A leucine on one helix of the target, a response regulator, lay amid a strip of nonpolar side chains bordered by charged ones. In the starting model, both helices of a 72-residue minibinder met over this leucine. All structures and effects on binding described here came from computational prediction, not from experiment.

Target sequence: MKFDPLIAQIIVARNFDHFTTSDVRSAYIALKKDPSIDPIHVRRKIYSELLKLVKKGWLKKLISNKKGFTRFSKTEAFNVETITLKSKLEARNEMDELNNQRPKLLEKLNKYKAEMLLNIGESEAYKELYLEFPELVDEIQPKYNKARDNNTKVLGKIKAIESLLKLNGSVEEI

Starting binder sequence: KKKKKKKKSKSSKKEEKRLKFLAQIEEDAKEFLPEAKRIIKEFKKNGGKNGKNSEEIKEAIKLMEEILKKNQ

Predicted structure:
């Protein structure tokens, strides 16, 4: 049985019982952190997933006359360990791909940061040579400009990697 | 289109080039020095206490701090 791991994470909480589809949707949207989510589509998805557990006998559906107020309660067959394990394995597979790339991205970021400091130091050295030997402007200016152009390129690379790392909102580790 | 060009001595044209170059350098500092400050702060946060930064990075930080102090 395949079950959405984020919905599983929400419903395995000990205090999360006698809930509606809307209760699950509110938590789902908060955890997903995606502002483009269609709340109507998500609610229908969640309801469909909850019905899978009703069919297995892990939830029971408490029918209400008001649409959208259907409540679900956990039965004795509700197995927190099985649902938690399956949801963790599926979420781990998606996070494993991102985590595999994160150390490489951090290594590149540190290399580019060090490169930028050295390149700024180089352009500063040409500035100091120019101040001491302004008659050499024709020889110094092209070398300064090359170092400056490299600074622009490296800064762009730094910002690109930082943007990718911010998508996860994770604290750097390496 | 007729470009009006002042006749200048060789020395005057080179002095104008020098002034333009200095102005460019000052404009570039406004772009890059704030980013250098941020990078140094991040290096010190991530590895400054326990020597995780290489000696090359430590020397680059020290040099850059001197540059930043001069340009305050």
């Amino acid at each position: 049985m395949k079950f959405d791991p984020l919905i599983a994470q929400i419903i395995v909480a000990r205090n999360f019982d006698h809930f509606t589809t809307s209760d699950v949707r509110s938590a789902y949207i908060a955890l997903k952190k995606d502002p483009s989510i269609d709340p109507i589509h998500v609610r229908r998805k969640i309801y469909s997933e909850l019905l899978k557990l009703v069919k297995k006998g892990w939830l029971k559906k408490l029918i209400s006359n008001k649409k959208g107020f259907t409540r679900f309660s956990k039965t004795e067959a509700f197995n927190v360990e099985t649902i938690t394990l399956k949801s963790k394995l599926e979420a781990r597979n998606e996070m494993d791909e991102l985590n595999n790339q994160r150390p490489k991205l951090l290594e590149k970021l540190n290399k580019y940061k060090a490169e930028m400091l050295l390149n700024i130091g180089e352009s500063e050295a040409y500035k100091e040579l120019y101040l001491e030997f302004p008659e050499l402007v024709d020889e110094i200016q092209p070398k300064y400009n090359k170092a400056r152009d490299n600074n622009t390129k490296v800064l762009g690379k730094i910002k690109a990697i930082e943007s990718l790392l911010k998508l996860n909102g994770s604290v750097e580790e390496i | 289109k007729k470009k009006k060009k002042k006749k200048k001595s060789k020395s005057s044209k080179k002095e104008e080039k020098r002034l333009k170059f200095l102005a460019q350098i000052e404009e570039d500092a406004k772009e890059f020095l704030p980013e250098a400050k941020r990078i140094i702060k991040e290096f010190k946060k991530n590895g400054g206490k326990n020597g995780k930064n290489s000696e090359e990075i430590k020397e680059a930080i020290k040099l850059m701090e001197e540059i930043l102090k001069k340009n305050q």

Residues numbered up to 72 belong to the binder, and those above 100 to the target. The leucine was Leu117, touched by Ile39, Ile40 and Phe43 of the binder's first helix and by Ala60 and Met64 of its second. Farther along the site, Phe32 lay against Leu155 and Phe21 against Tyr130 and Tyr144. Each mutant was built from the working design, the best so far, and its mutations were carried forward only if it improved on that design.

The first mutant changed Met64 to Gly, removing a side chain that rested on the target's Leu117 and Ile120. Against the target, it was predicted to perform better than the starting binder, and it became the working design. Gly64 only grazed Leu117, but Ala60 now reached Ala114, Leu63 reached Leu118, and Ile67 reached Ile120. Glycine usually destabilizes a helix, yet here losing the bulky methionine probably let the second helix settle closer to the target.

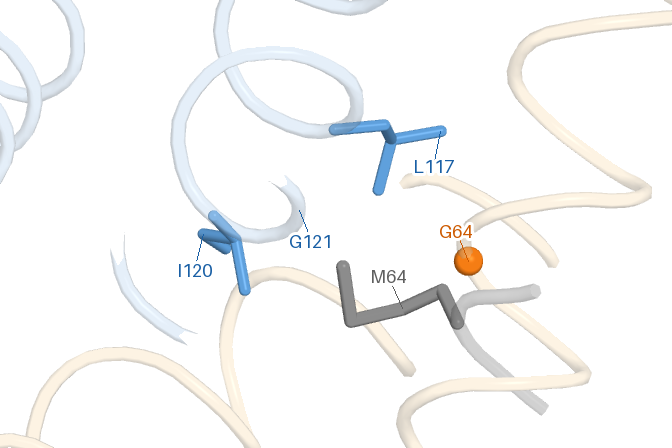
Met64 to Gly, with the old side chain in gray, the new residue in orange, and the target's Leu117, Ile120 and Gly121 in blue. Dashes in these pictures mark polar contacts in a single prediction; the text counts only contacts that most of the models share.

The next mutant combined Arg18 to Met with Ile67 to Thr. Arg18 lay against Tyr130, Pro134 and Val137, and Ile67 against Ile120, Gly121 and Glu124. The modelled complex was likely no different in strength from that of the working design. Met18 lost a hydrogen bond to the Pro134 backbone but kept the packing, suggesting that arginine's hydrocarbon stem did much of the work. Thr67 gave up Gly121, while Lys70 gained contact with Glu124 and Glu128.

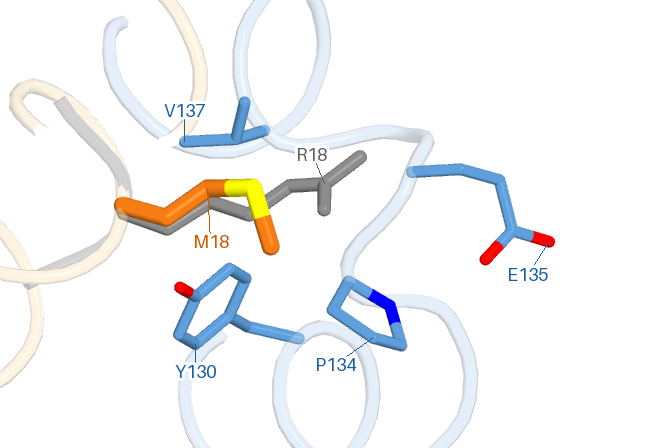
Arg18 to Met, beside the target's Tyr130, Pro134 and Val137.

Asn53 to Tyr, at a loop position with no stable target contact, was paired with Ile67 to Val, which shortened the side chain on Ile120, Gly121 and Glu124. Together they produced a predicted gain in binding, and both entered the working design. Tyr53 merely brushed Asn110. Val67 kept Ile120 and Glu124, Leu63 took over Gly121, and Arg38 no longer sat near the like-charged Lys113. A snugger fit of the second helix was plausible, but neither mutation could be credited separately.

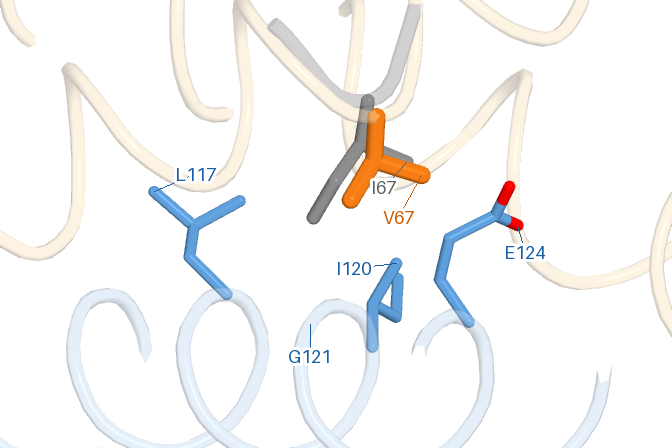
Ile67 to Val, beside the target's Ile120, Gly121 and Glu124.

Arg38 to Lys and Leu63 to Val altered, respectively, a salt bridge to Glu162 and a contact with Leu118 and Gly121. This mutant performed on par with the working design in the prediction. Lys38 hardly reached Glu162, and Val63 held only Leu118. Apparently the salt bridge was dispensable and a smaller nonpolar residue could cover Leu118.

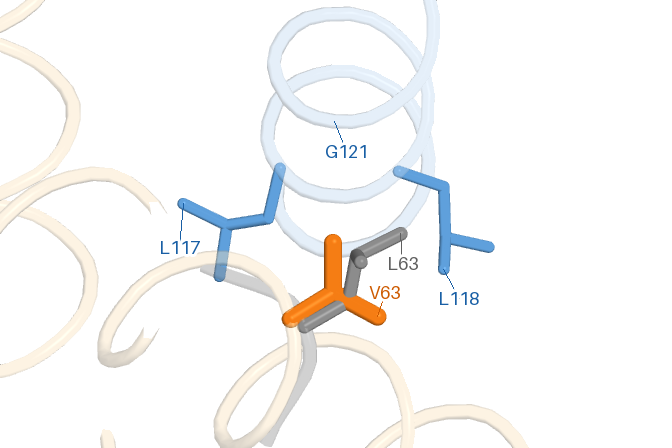
Leu63 to Val, beside the target's Leu117, Leu118 and Gly121.

Glu55 to Pro replaced a residue of the second helix that made no lasting contact with the target. The computed complex was likely about as tight as before. Pro55 also stayed clear of the target. Proline lacks a backbone amide hydrogen, but a helix needs none in its first turn, which may explain the tolerance near the start of this one.

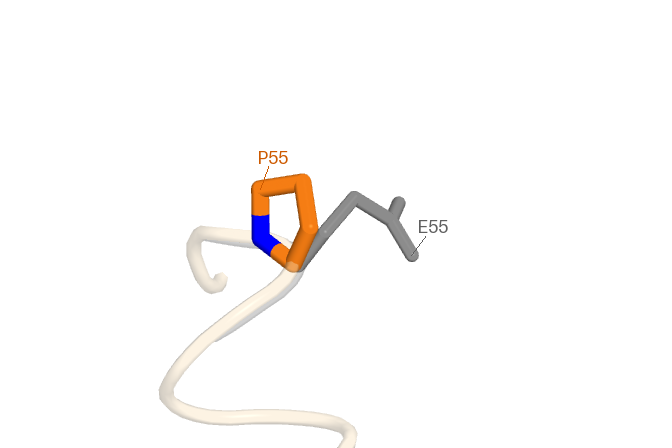
Glu55 to Pro, with no target residue near enough to be drawn.

Ile39 to Glu put a charge in place of a side chain that nestled against Lys113, Met116 and Leu117. Introduced into the working design, it produced a loss in predicted binding. Glu39 formed a salt bridge with Lys113 but let go of Leu117, and the bridges from Glu42 to Lys113 and from Glu35 to Lys159 disappeared. The new ion pair thus seemed only to displace an existing one, at the cost of nonpolar packing and of holding a carboxylate beside a greasy surface.

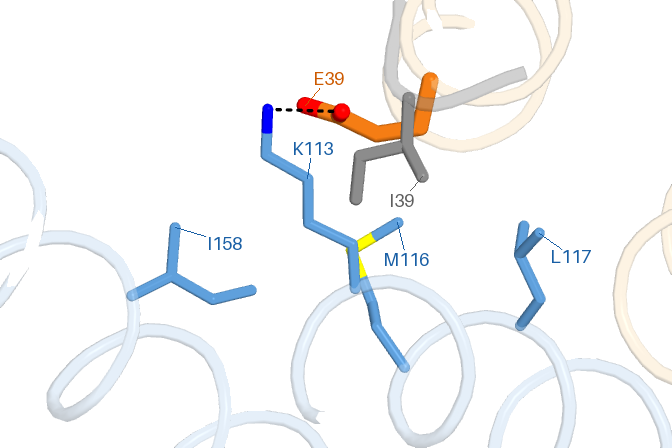
Ile39 to Glu, beside the target's Lys113, Met116 and Leu117.

Glu42 to Asp and Ile57 to Val each removed one carbon. Glu42 paired with Lys113 while lying near the like-charged Glu162, and Ile57 skimmed Asn110 and Ala114. The mutant was predicted to perform as well as the working design. Asp42 retained both the salt bridge and the unfavorable neighbor, and Val57 still skimmed Ala114, so little had changed chemically.

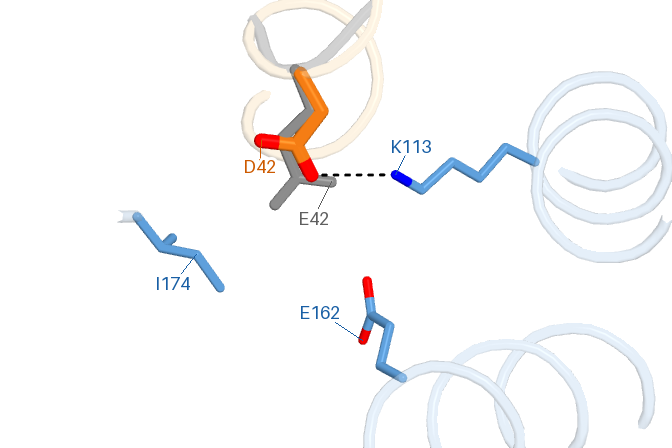
Glu42 to Asp, beside the target's Lys113 and Glu162.

Glu42 to Asp was then combined with Glu35 to Ile. Glu35 rested on Met116 and Leu155 and formed a salt bridge with Lys159. The resulting complex was, by prediction, neither tighter nor looser. Ile35 touched only Leu155, while Asp42 kept Lys113 and escaped Glu162. Relief of that repulsion might have offset the lost bridge, or both effects might have been small.

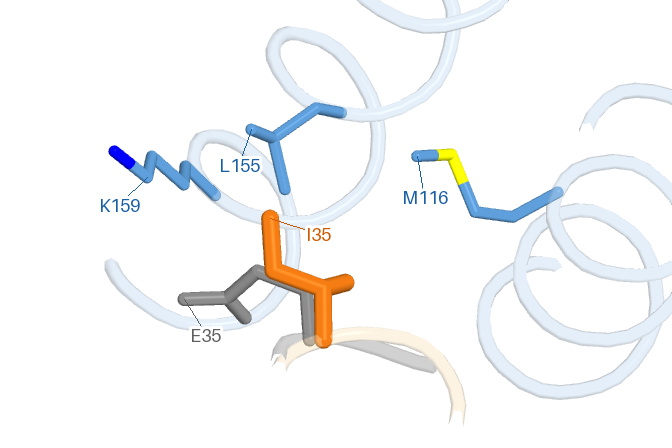
Glu35 to Ile, beside the target's Met116, Leu155 and Lys159.

Asn46 to Ala changed a residue in faint contact with Glu173, and the accompanying Ala60 to Gly removed a methyl group seated among Ala114, Leu117 and Leu118. The pair produced no net change in modelled binding. Ala46 left the interface, and Gly60 touched its three neighbors only lightly. However, Glu56 and Glu59 now met Leu118 and Ile57 lay more firmly on Ala114, perhaps making up the difference.

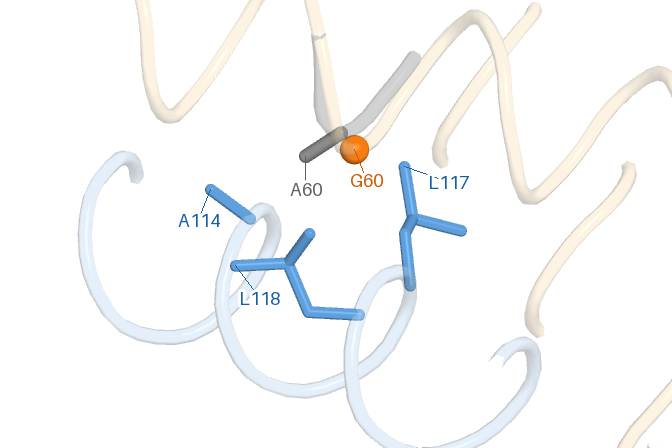
Ala60 to Gly, beside the target's Ala114, Leu117 and Leu118.

Glu31 to Gln and Leu33 to Met involved residues that by now only grazed Arg148 and Ile120, respectively. Against the target, the mutant was expected to match the working design. Gln31 brushed Arg148 and Thr152, and Met33 brushed Ile120, as might be expected of conservative changes at the margin of an interface.

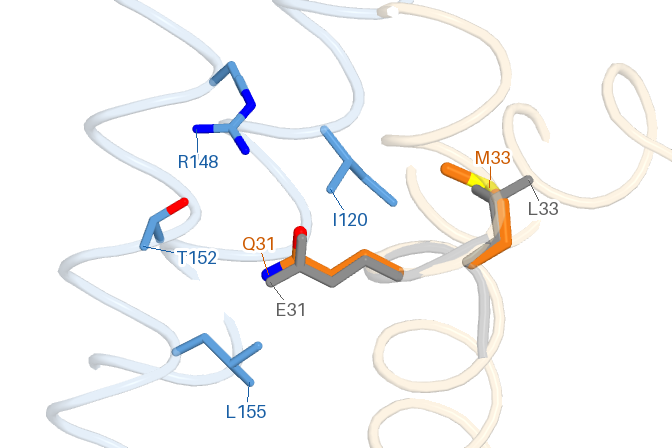
Glu31 to Gln and Leu33 to Met, with the target's Ile120, Arg148 and Thr152.

Lys14 to Arg exchanged one base for another. The lysine touched Val137, donated a hydrogen bond to the Glu135 backbone and paired with Asp138. The predicted complex was likely no different from that of the working design. Arg14 lost Val137 but preserved both polar interactions, suggesting that either positive side chain could serve.

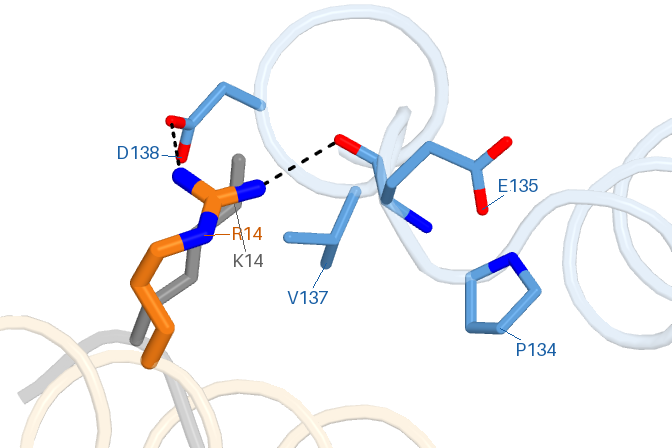
Lys14 to Arg, beside the target's Glu135, Val137 and Asp138.

Ala36 to Pro was made together with Leu63 to Lys. Ala36 lightly touched Met116, Leu117 and Ile120, while Leu63 covered Leu118 and Gly121. These mutations produced a large loss in predicted binding. The binder shifted on the target: Pro36 pressed on Met116, Lys63 lost stable contact, Ile39 left Leu117, and the salt bridges of Arg38 and Glu42 broke. A proline in mid-helix could have distorted the backbone, and a lysine was a poor partner for Leu118, but their shares of the damage could not be separated.

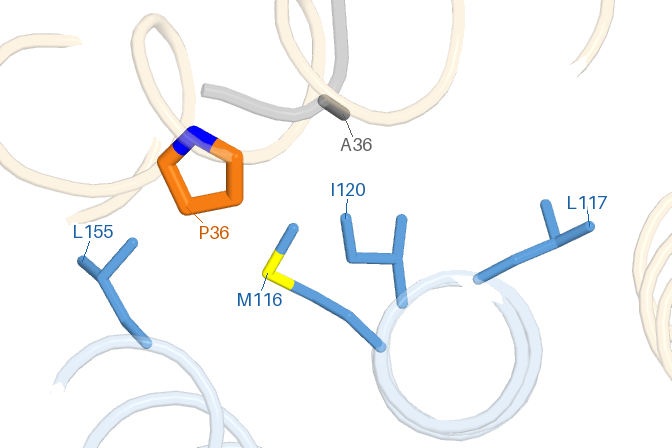
Ala36 to Pro, beside the target's Met116, Leu117 and Ile120.

Another mutant joined Glu35 to Leu, at the residue contacting Met116, Leu155 and Lys159, with Ala60 to Ile, over Ala114, Leu117 and Leu118. It was predicted to perform worse than the working design. Leu35 kept the packing without the salt bridge, Ile60 lost Leu118, and Val67 came away from Ile120. Since an earlier mutant had tolerated a nonpolar residue at 35, crowding by the branched Ile60 was the likelier cause, though it was not tested alone.

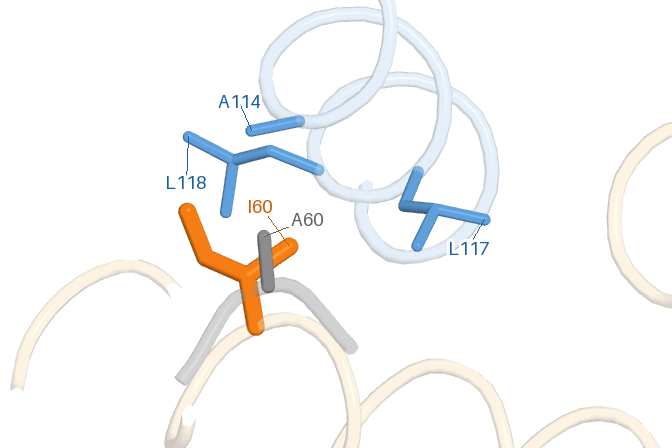
Ala60 to Ile, beside the target's Ala114, Leu117 and Leu118.

Glu35 to Ile was also made by itself, again removing the partner of Lys159. The modelled complex was likely as tight as that of the working design. Ile35 lay on Met116 and Leu155, so nonpolar packing appeared able to stand in for the salt bridge. Val67 lost Ile120 here too, so that loss alone was unlikely to explain the preceding mutant.

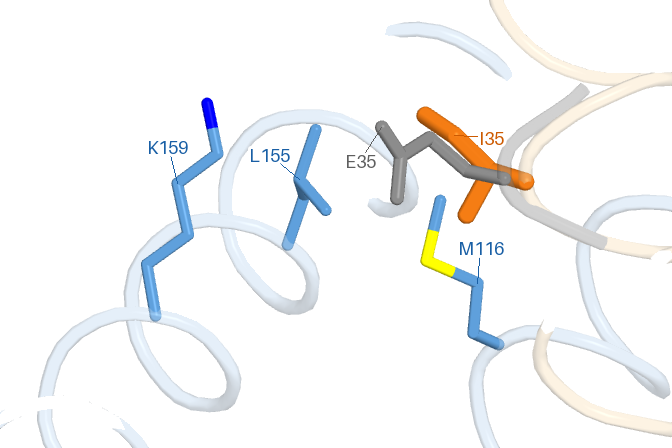
Glu35 to Ile on its own, beside the target's Met116, Leu155 and Lys159.

Arg38 to Lys, as a single mutation, shortened the side chain paired with Glu162. It produced no net change in computed binding. Lys38 made no persistent target contact, supporting the inference that this peripheral salt bridge contributed little, as is common for ion pairs exposed to water.

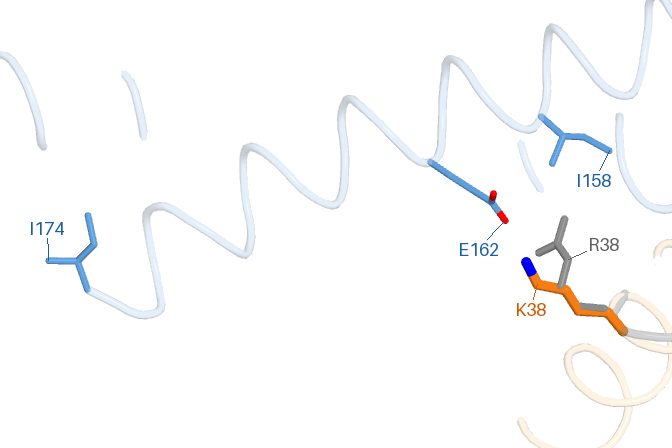
Arg38 to Lys, beside the target's Ile158 and Glu162.

Glu31 to Gly was paired with Ala36 to Asp. Glu31 was in slight contact with Arg148, and Ala36 with Met116, Leu117 and Ile120. The mutant was predicted to perform far worse than the working design. No reliable binding arrangement emerged, so there were no contacts to interpret. Aspartate would have forced a charge against the nonpolar strip, and glycine could have loosened the helix; either or both may have been responsible.

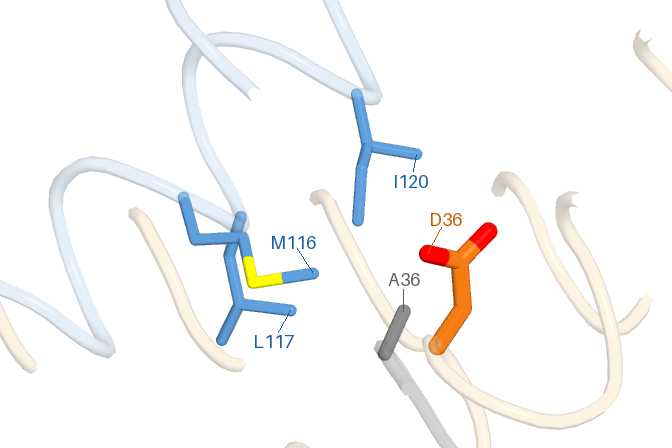
Ala36 to Asp, with the target's Met116, Leu117 and Ile120.

The best design overall therefore carried Asn53 to Tyr, Met64 to Gly and Ile67 to Val. It was predicted to bind better than the starting design, with a confidently modelled interface.

Final binder sequence: KKKKKKKKSKSSKKEEKRLKFLAQIEEDAKEFLPEAKRIIKEFKKNGGKNGKYSEEIKEAIKLGEEVLKKNQ

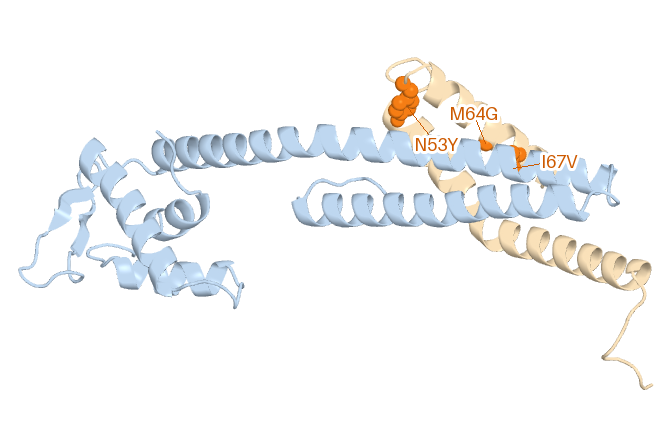
The final complex, with the target in pale blue, the binder in pale orange, and side chains that differ from the start as orange spheres.

For this target, the predictions favored close nonpolar packing around Leu117. That meant a hydrophobic residue at binder position 39, supported by Ile40 and Phe43; small residues at 36, 60 and 64; a nonpolar residue at 63 over Leu118; and a modest side chain such as valine at 67. Phe21 on Tyr130 and Tyr144, Phe32 on Leu155, and Asp28 paired with Arg148 carried the rest of the modelled interface, although none was tested by mutation. A base at 14 and an acid at 42 complemented Asp138 and Lys113, whereas the salt bridges at 35 and 38 appeared optional. The predictions argued against charge at 39 and, less certainly because the mutations came in pairs, against charge at 36 or 63, proline at 36 and bulk at 60.